# Side-chain changes in a minibinder against a Zn-ribbon domain-containing OB-fold protein

The target is a Zn-ribbon domain-containing OB-fold protein from Burkholderiaceae.

Target sequence: MFVPREEGVALLTSCCDACGQVFFPRRQQCLKCGGATRDTEVGPAGRLFSFSTVHMPTVHFKPPYSVGLIELDDGLRIFSPISREEGQAFAVGMPMHARPRVLWTDESGEVDGFEFVPA

Starting binder sequence: GMSEKEEKERLKAFAKAMKDEAKKDKDKAKEFLEQMKIHGIDFRKDAAMSEAIKFMEELLKKQ

The predicted pose of the binder on its target:
Amino acid sequence: MFVPREEGVALLTSCCDACGQVFFPRRQQCLKCGGATRDTEVGPAGRLFSFSTVHMPTVHFKPPYSVGLIELDDGLRIFSPISREEGQAFAVGMPMHARPRVLWTDESGEVDGFEFVPA
Amino acid sequence: GMSEKEEKERLKAFAKAMKDEAKKDKDKAKEFLEQMKIHGIDFRKDAAMSEAIKFMEELLKKQ
Repeated sequence: MFVPREEGVALLTSCCDACGQVFFPRRQQCLKCGGATRDTEVGPAGRLFSFSTVHMPTVHFKPPYSVGLIELDDGLRIFSPISREEGQAFAVGMPMHARPRVLWTDESGEVDGFEFVPA
Repeated sequence: GMSEKEEKERLKAFAKAMKDEAKKDKDKAKEFLEQMKIHGIDFRKDAAMSEAIKFMEELLKKQ
């Protein structure tokens, strides 16, 4: 799904050879045209397109936590958890950066993922 | 920061943004649902987000 890089996290994407549509997570066939895809990467840089703070618990996330739609290169928009340090504020259009995150811990151990944070 | 009222309105706007992306491109519905699952975030208890999820699930069904 993603790999750590020296500059952050690269998201593992697919790009359609025929129409150029980019997908996350990776897929072998284009959802648009059915054609073959090639392996690509995007990030770690992105821009915050939309965000919210959530005050309702999930199975794994205690409120409050934040979620965002992140616009990456090639116009890909993805859903991601986001976080910030005290004193930072989220704003539409701000630069964001993907980093590794432990999403939760369960019987199988730590579940690794990624999040976006202010750049 | 934002007030509780502003945060509720922002969550409604976020849900609408996801639906708008899915309306333009049903393949985005599939990707967003997969991405929520990847991160383990289940919004079934929030009215705006659960409605958006149902909307995206309906787009993916043949009807």

All structures and binding effects described here are computed predictions, not experimental measurements.

## The central strands and the F24 loop

The first mutant is F14->S/K30->D. In binder helix 1, F14 lies against target strand residues S50 to S52, V67 to L69 and F79, while K30 in helix 2 touches the target's R27 and L31. In this mutant, the binder's predicted hold is far weaker, and no reliable pose emerges. Loss of the large nonpolar ring is a likely cause, though K30->D may contribute. The starting design is kept.

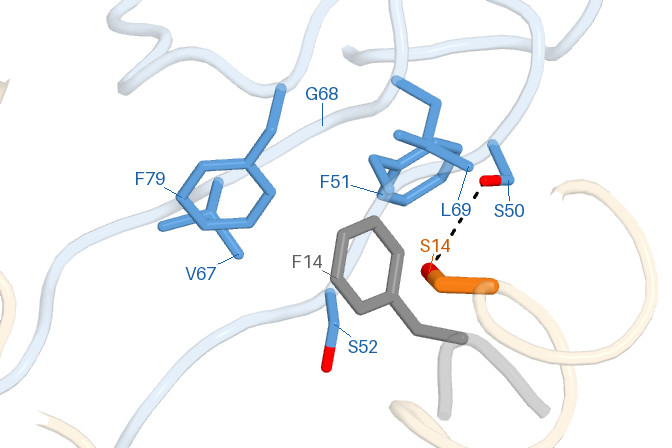
F14->S beside target S50 to S52, V67 to L69 and F79, with the old side chain gray, the new one orange and target residues blue. Throughout, dashed lines are the polar contacts of just the one model drawn; the text counts only contacts that most of the models share.

E34->P/Q35->G alters helix 2, where E34 touches target P25 and Q35 hydrogen-bonds to the backbone of target F24 and F79. The pair is predicted to leave the binder far less able to bind, and is dropped. P34 makes no stable contact, and G35 only grazes target F79. Both the lost hydrogen bonds and the tendency of proline and glycine to destabilize helices could be responsible.

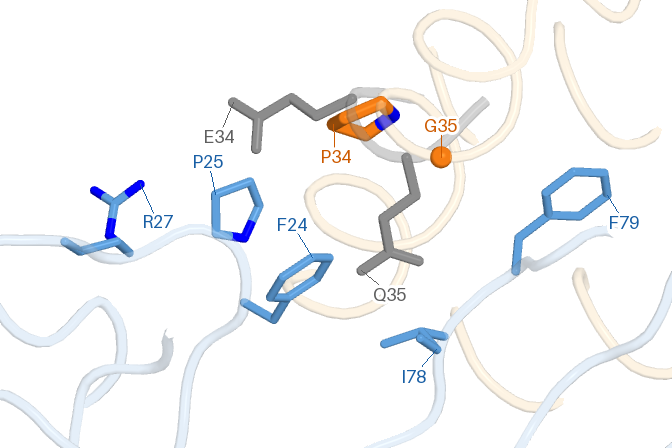
E34->P/Q35->G with target F24, P25, R27, I78 and F79.

D27->Y/E31->I replaces acidic residues of helix 2: D27 forms a salt bridge with target K32, and E31 touches target F23 and hydrogen-bonds to the F24 backbone. Predicted binding holds, and the starting design stays. Y27 hydrogen-bonds to target Q21 and rests on F23, L31 and K32, while I31 meets target L31. The new contacts may roughly repay the polar ones lost.

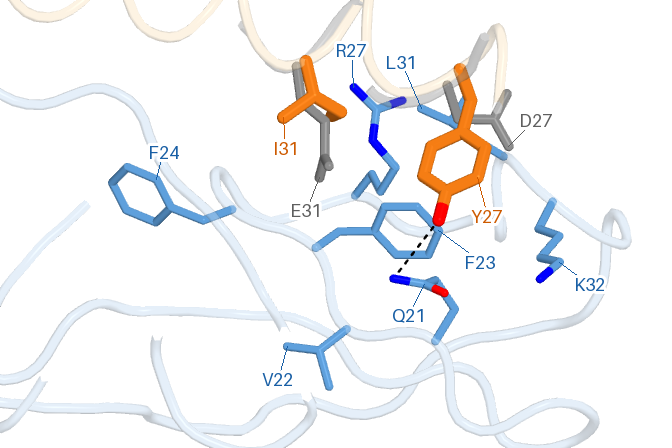
D27->Y/E31->I with target Q21, F23, F24, L31 and K32.

## The P81 patch and neighboring loops

In H39->F/D46->Q, the original helix 2 histidine sits against target P81, L103 and F114, and the loop aspartate touches target M56. Predicted binding improves over the starting design, and this mutant becomes the best design so far. F39 keeps the histidine's partners and adds target F79 and S80, whereas Q46 hardly reaches M56. A more hydrophobic side chain probably suits this nonpolar patch, although neither change is tested alone.

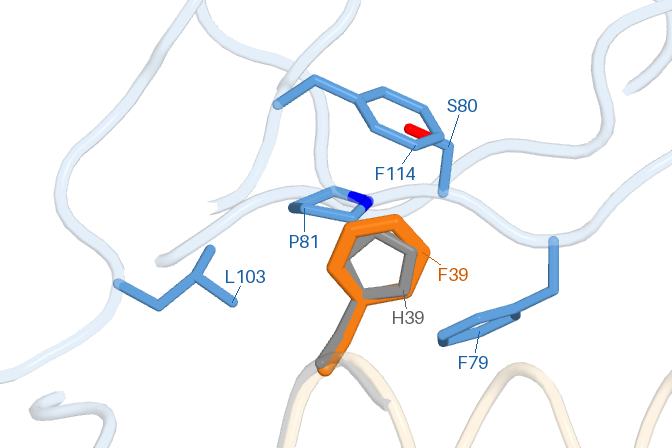
H39->F with target F79, S80, P81, L103 and F114.

On that background, E31->Q/I38->A changes the glutamate bonded to the target's F24 backbone and an isoleucine lying on target M1 and P25. The binder's modelled hold is essentially unchanged, and neither change is kept. Q31 preserves the hydrogen bond and adds target L31, while A38 retains only M1. Neither the charge at binder position 31 nor the bulk at 38 appears essential.

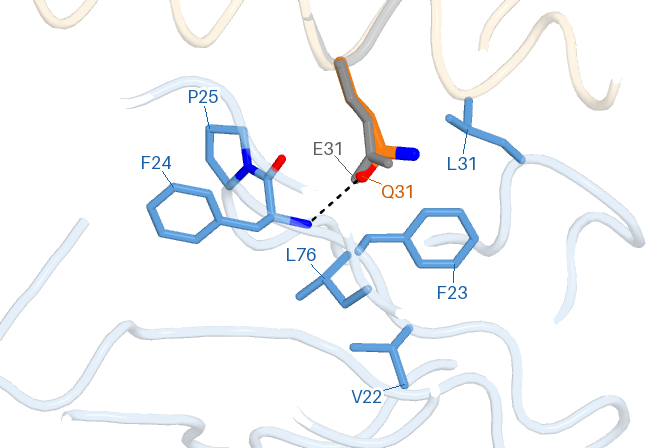
E31->Q with target V22 to P25, L31 and L76.

## The strands beneath helix 1

M18->Y/E21->D changes a binder methionine that covers target L69 and F79, and a glutamate that lies along target R77 and pairs with its charge. This mutant is expected to bind less well than the best design so far and is set aside. Y18 touches only L69, and D21 keeps the salt bridge without the packing. A rigid ring and a shorter acid may fit these strands less closely.

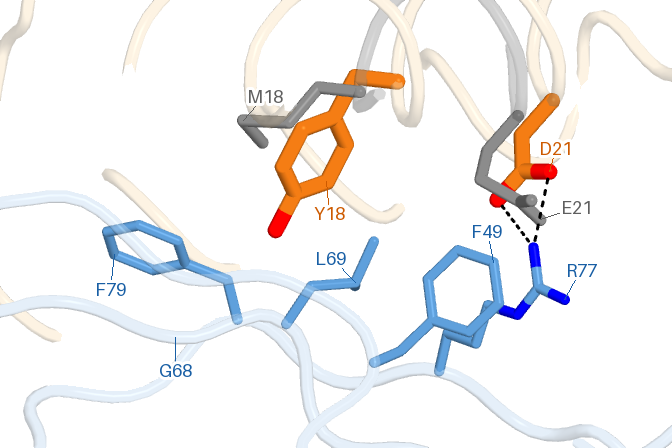
M18->Y/E21->D with target F49, G68, L69, R77 and F79.

F14->L/A17->L shrinks the binder ring that spans the target strands and enlarges an alanine that just brushes target S50 and L69. Computed binding stays level, so the pair is not adopted. L14 touches only target F51, V67 and G68, but L17 reaches F49 and L69. The leucines may share the nonpolar surface that phenylalanine otherwise covers.

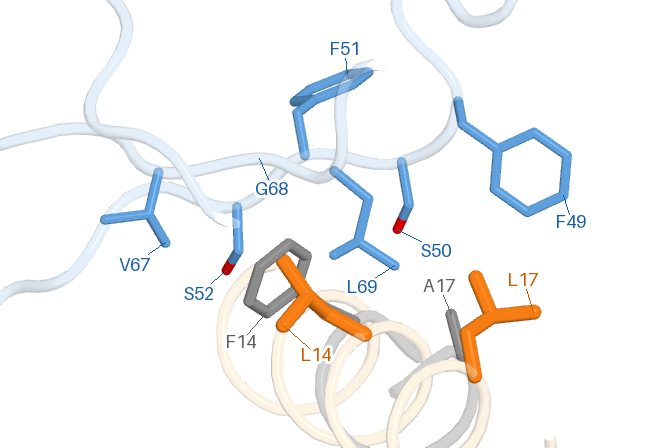
F14->L/A17->L with target F49 to S52 and V67 to L69.

## The contact face of helix 2

E31->Y/F39->I replaces the binder's link to the target F24 backbone and its ring on the target's P81 patch. Predicted binding deteriorates, and the best design so far stands. The binder shifts: Y31 lies on target M1, F24 and P25 and bonds to the F79 backbone, while I39 leaves target L103 and F114 for F61 and Y65. Either the bulky tyrosine or the branched isoleucine could drive the displacement.

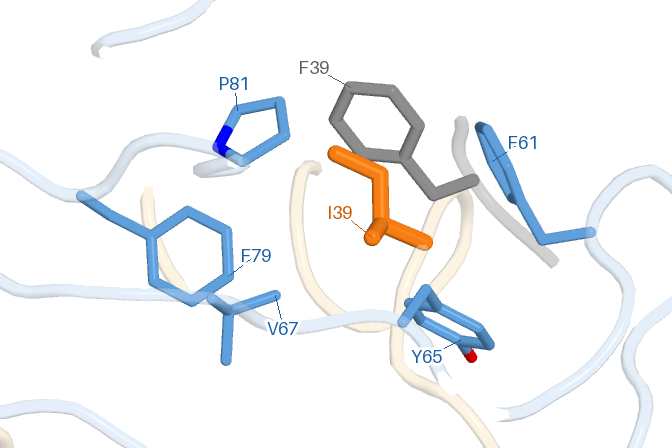
F39->I with target F61, Y65, V67, F79 and P81, the old binder overlaid on the new pose.

R10->Y/F32->P involves both helices, with R10 resting on target F51 and S52 and F32 on target L69 and I78. The binder's predicted grip is much weaker, and the mutant is discarded. No dependable pose is available to inspect. Proline plausibly disrupts helix 2 while removing a nonpolar contact, but this pair does not separate the changes.

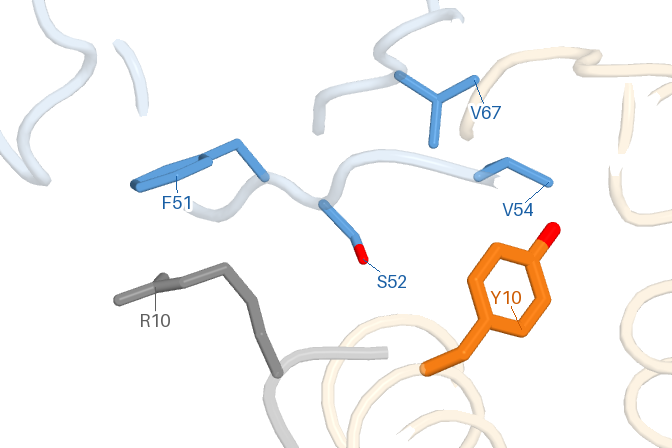
R10->Y with target F51, S52, V54 and V67, the mutant overlaid on the earlier pose.

D27->E/F39->M lengthens the acid paired with target K32 and replaces the ring touching target F79 to P81, L103 and F114. The binder is predicted to be about as able to bind as before, and D27 and F39 remain. E27 keeps its contact with target L31 but loses the salt bridge, and M39 still covers target P81, L103 and F114. Hydrophobic coverage of that patch may matter more than aromaticity.

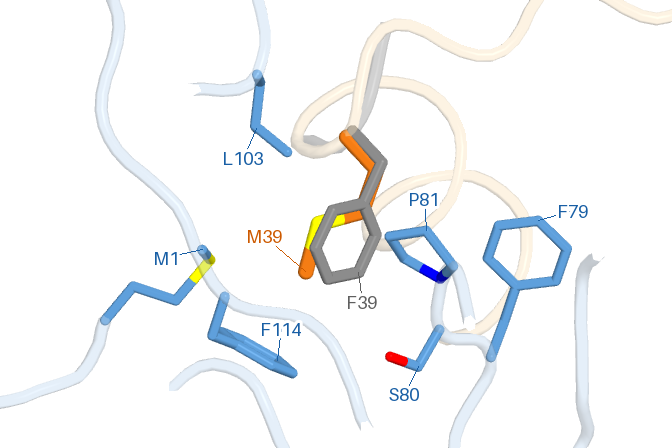
F39->M with target M1, F79 to P81, L103 and F114.

## The S50 to H55 segment and the F24 loop

F14->W/K28->L enlarges the binder ring on the central strands and replaces a helix 2 lysine that scarcely reaches target L76 and R77. Modelled binding worsens, and both changes are dropped. W14 hydrogen-bonds to target S50 but loses L69, and L28 rests on target R77. Binder M18 also loses target F79, and binder F32 loses L69, suggesting that tryptophan's bulk disturbs neighboring packing.

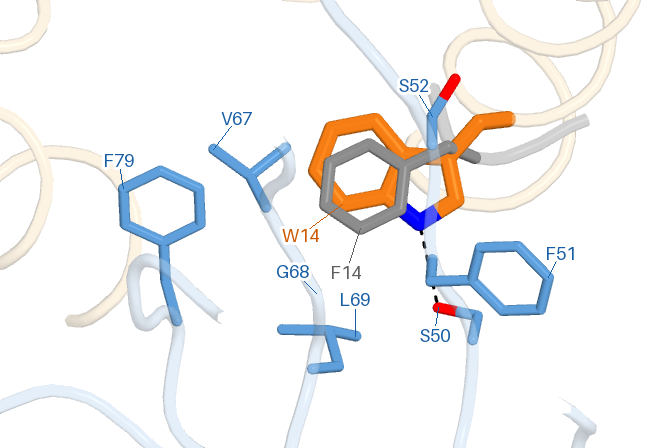
F14->W with target S50 to S52, V67 to L69 and F79.

F14->E/E31->W swaps the same ring for an acid and puts tryptophan in place of the glutamate beside target F23 and F24. Predicted binding deteriorates sharply versus the best design so far, which is retained. The mutant cannot be placed with confidence. Burying a charge against largely nonpolar strands is probably costly, and the tryptophan may add to the penalty.

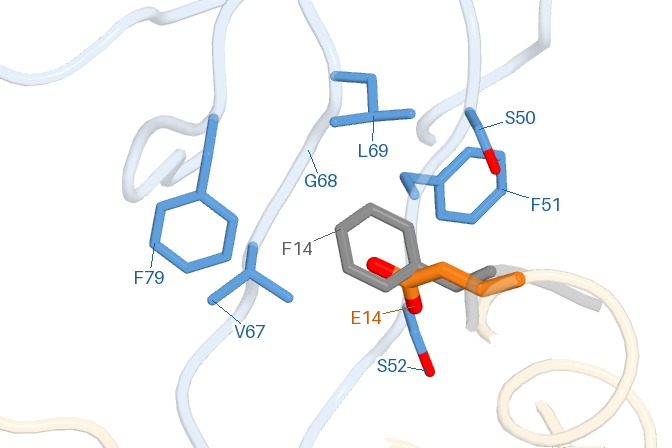
F14->E with target S50 to S52, V67 to L69 and F79, the mutant overlaid on the earlier pose.

E7->Y/E31->F replaces glutamates that hydrogen-bond to the target, E7 from helix 1 to H55 and E31 to the F24 backbone. In this mutant the computed hold is weaker, and it is not carried forward. Y7 touches target H55 without the hydrogen bond, and F31 settles on target M1, F24 and P25 as the binder shifts. The resemblance to the Y31 mutant suggests that a ring at position 31 draws the binder into a less favorable pose.

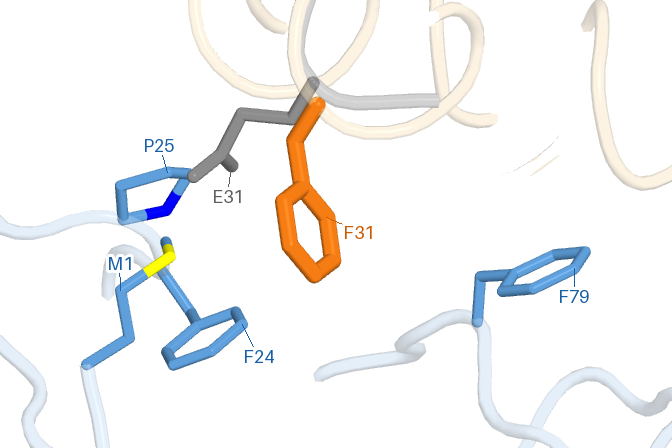
E31->F with target M1, F24, P25 and F79, the old binder overlaid on the new pose.

## The R27 loop and the F79 strand

In E34->S/Q35->E, the original E34 touches target P25 and, in the best design so far, pairs with R27, while Q35 bonds to the backbone of target F24 and F79. The changes are expected to leave the binder much less able to bind, and are rejected. The pose moves, S34 has no lasting contact, and E35 touches target F79 without the hydrogen bonds. Unlike glutamine, charged glutamate cannot donate to a backbone carbonyl, which may explain the loss, although position 34 again changes alongside it.

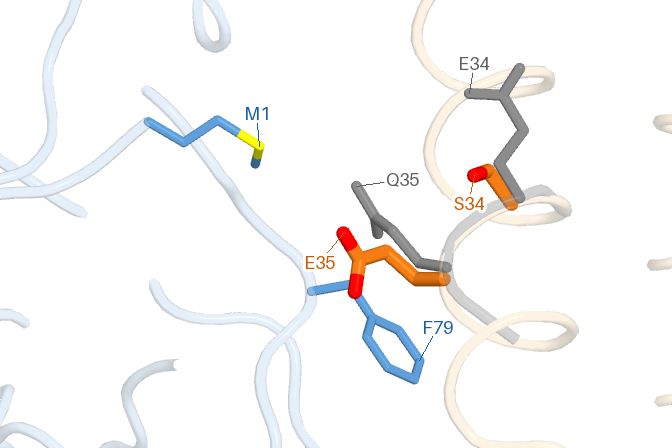
E34->S/Q35->E with target M1 and F79, the old binder overlaid on the new pose.

K30->E/F32->R reverses a positive binder charge close to target R27 and replaces the ring on target L69 and I78. Predicted binding worsens, so the pair is left out. E30 gains a salt bridge to target R27, and R32 keeps the ring's partners while bonding to the target's R77 backbone. The cost of placing arginine among nonpolar residues may outweigh these gains, and binder M18 also loses target F79.

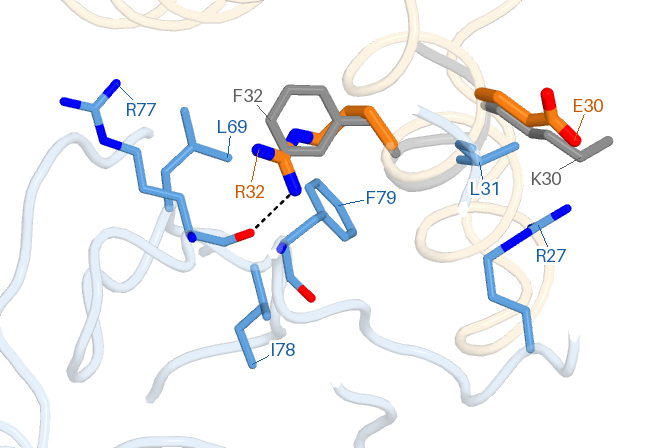
K30->E/F32->R with target R27, L31, L69 and R77 to F79.

R10->Y/E31->S changes the arginine on target F51 and S52 and the glutamate at target F23 and F24. Computed binding holds steady versus the best design so far, which stays in place. Y10 only skims the arginine's partners, and S31 hydrogen-bonds to target R27. Both positions seem tolerant of these residues, pointing to proline as the main liability in R10->Y/F32->P.

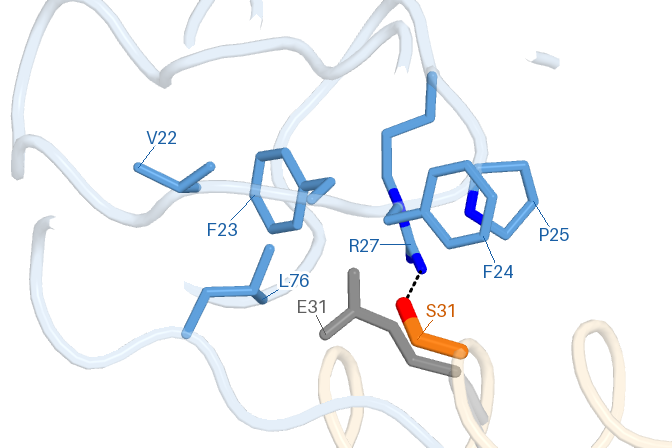
E31->S with target V22 to P25, R27 and L76.

M36->I/I38->M exchanges nonpolar residues in helix 2, where M36 touches target F79 and I38 touches target M1 and P25. The binder's predicted hold is stronger, and both changes are kept. I36 stays on F79, M38 meets target M1 and F24, and binder I41 gains target Y65. A closer fit is plausible, but these modest contact differences do not show which change is responsible.

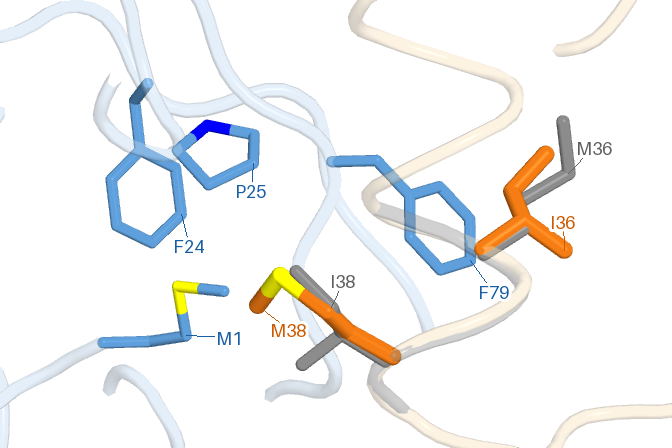
M36->I/I38->M with target M1, F24, P25 and F79.

## The whole interface

The best design overall carries M36->I/I38->M/H39->F/D46->Q. It is predicted to bind far better than the starting design, and its interface is modelled with confidence.

Final binder sequence: GMSEKEEKERLKAFAKAMKDEAKKDKDKAKEFLEQIKMFGIDFRKQAAMSEAIKFMEELLKKQ

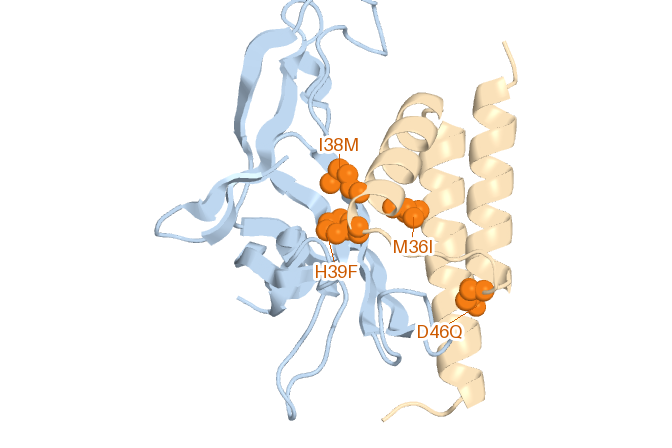
The final complex, with the target pale blue, the binder pale orange and side chains that differ from the start as orange spheres.

The predictions favor a closely fitted nonpolar face over the target's strands, formed by binder F14, M18, F32 and I36, with the unvaried I41 and F43 alongside. Position 14 suits phenylalanine, or leucine when L17 accompanies it. Position 39 suits phenylalanine or methionine against target P81, L103 and F114, and I36 with M38 is favored as a pair. Among polar contacts, the strongest case is for binder Q35, which bonds to the target backbone and is best kept together with E34. Binder positions 10 and 27 appear more permissive, and position 31 accepts glutamate, glutamine, serine or isoleucine.

Because every change comes paired with another, these assignments remain inferences. The predictions disfavor serine, glutamate or tryptophan at binder position 14, arginine at 32, aromatic rings at 31, Y18 combined with D21, and proline or glycine within helix 2. They also argue against adding a salt bridge or hydrogen bond at the expense of the nonpolar core.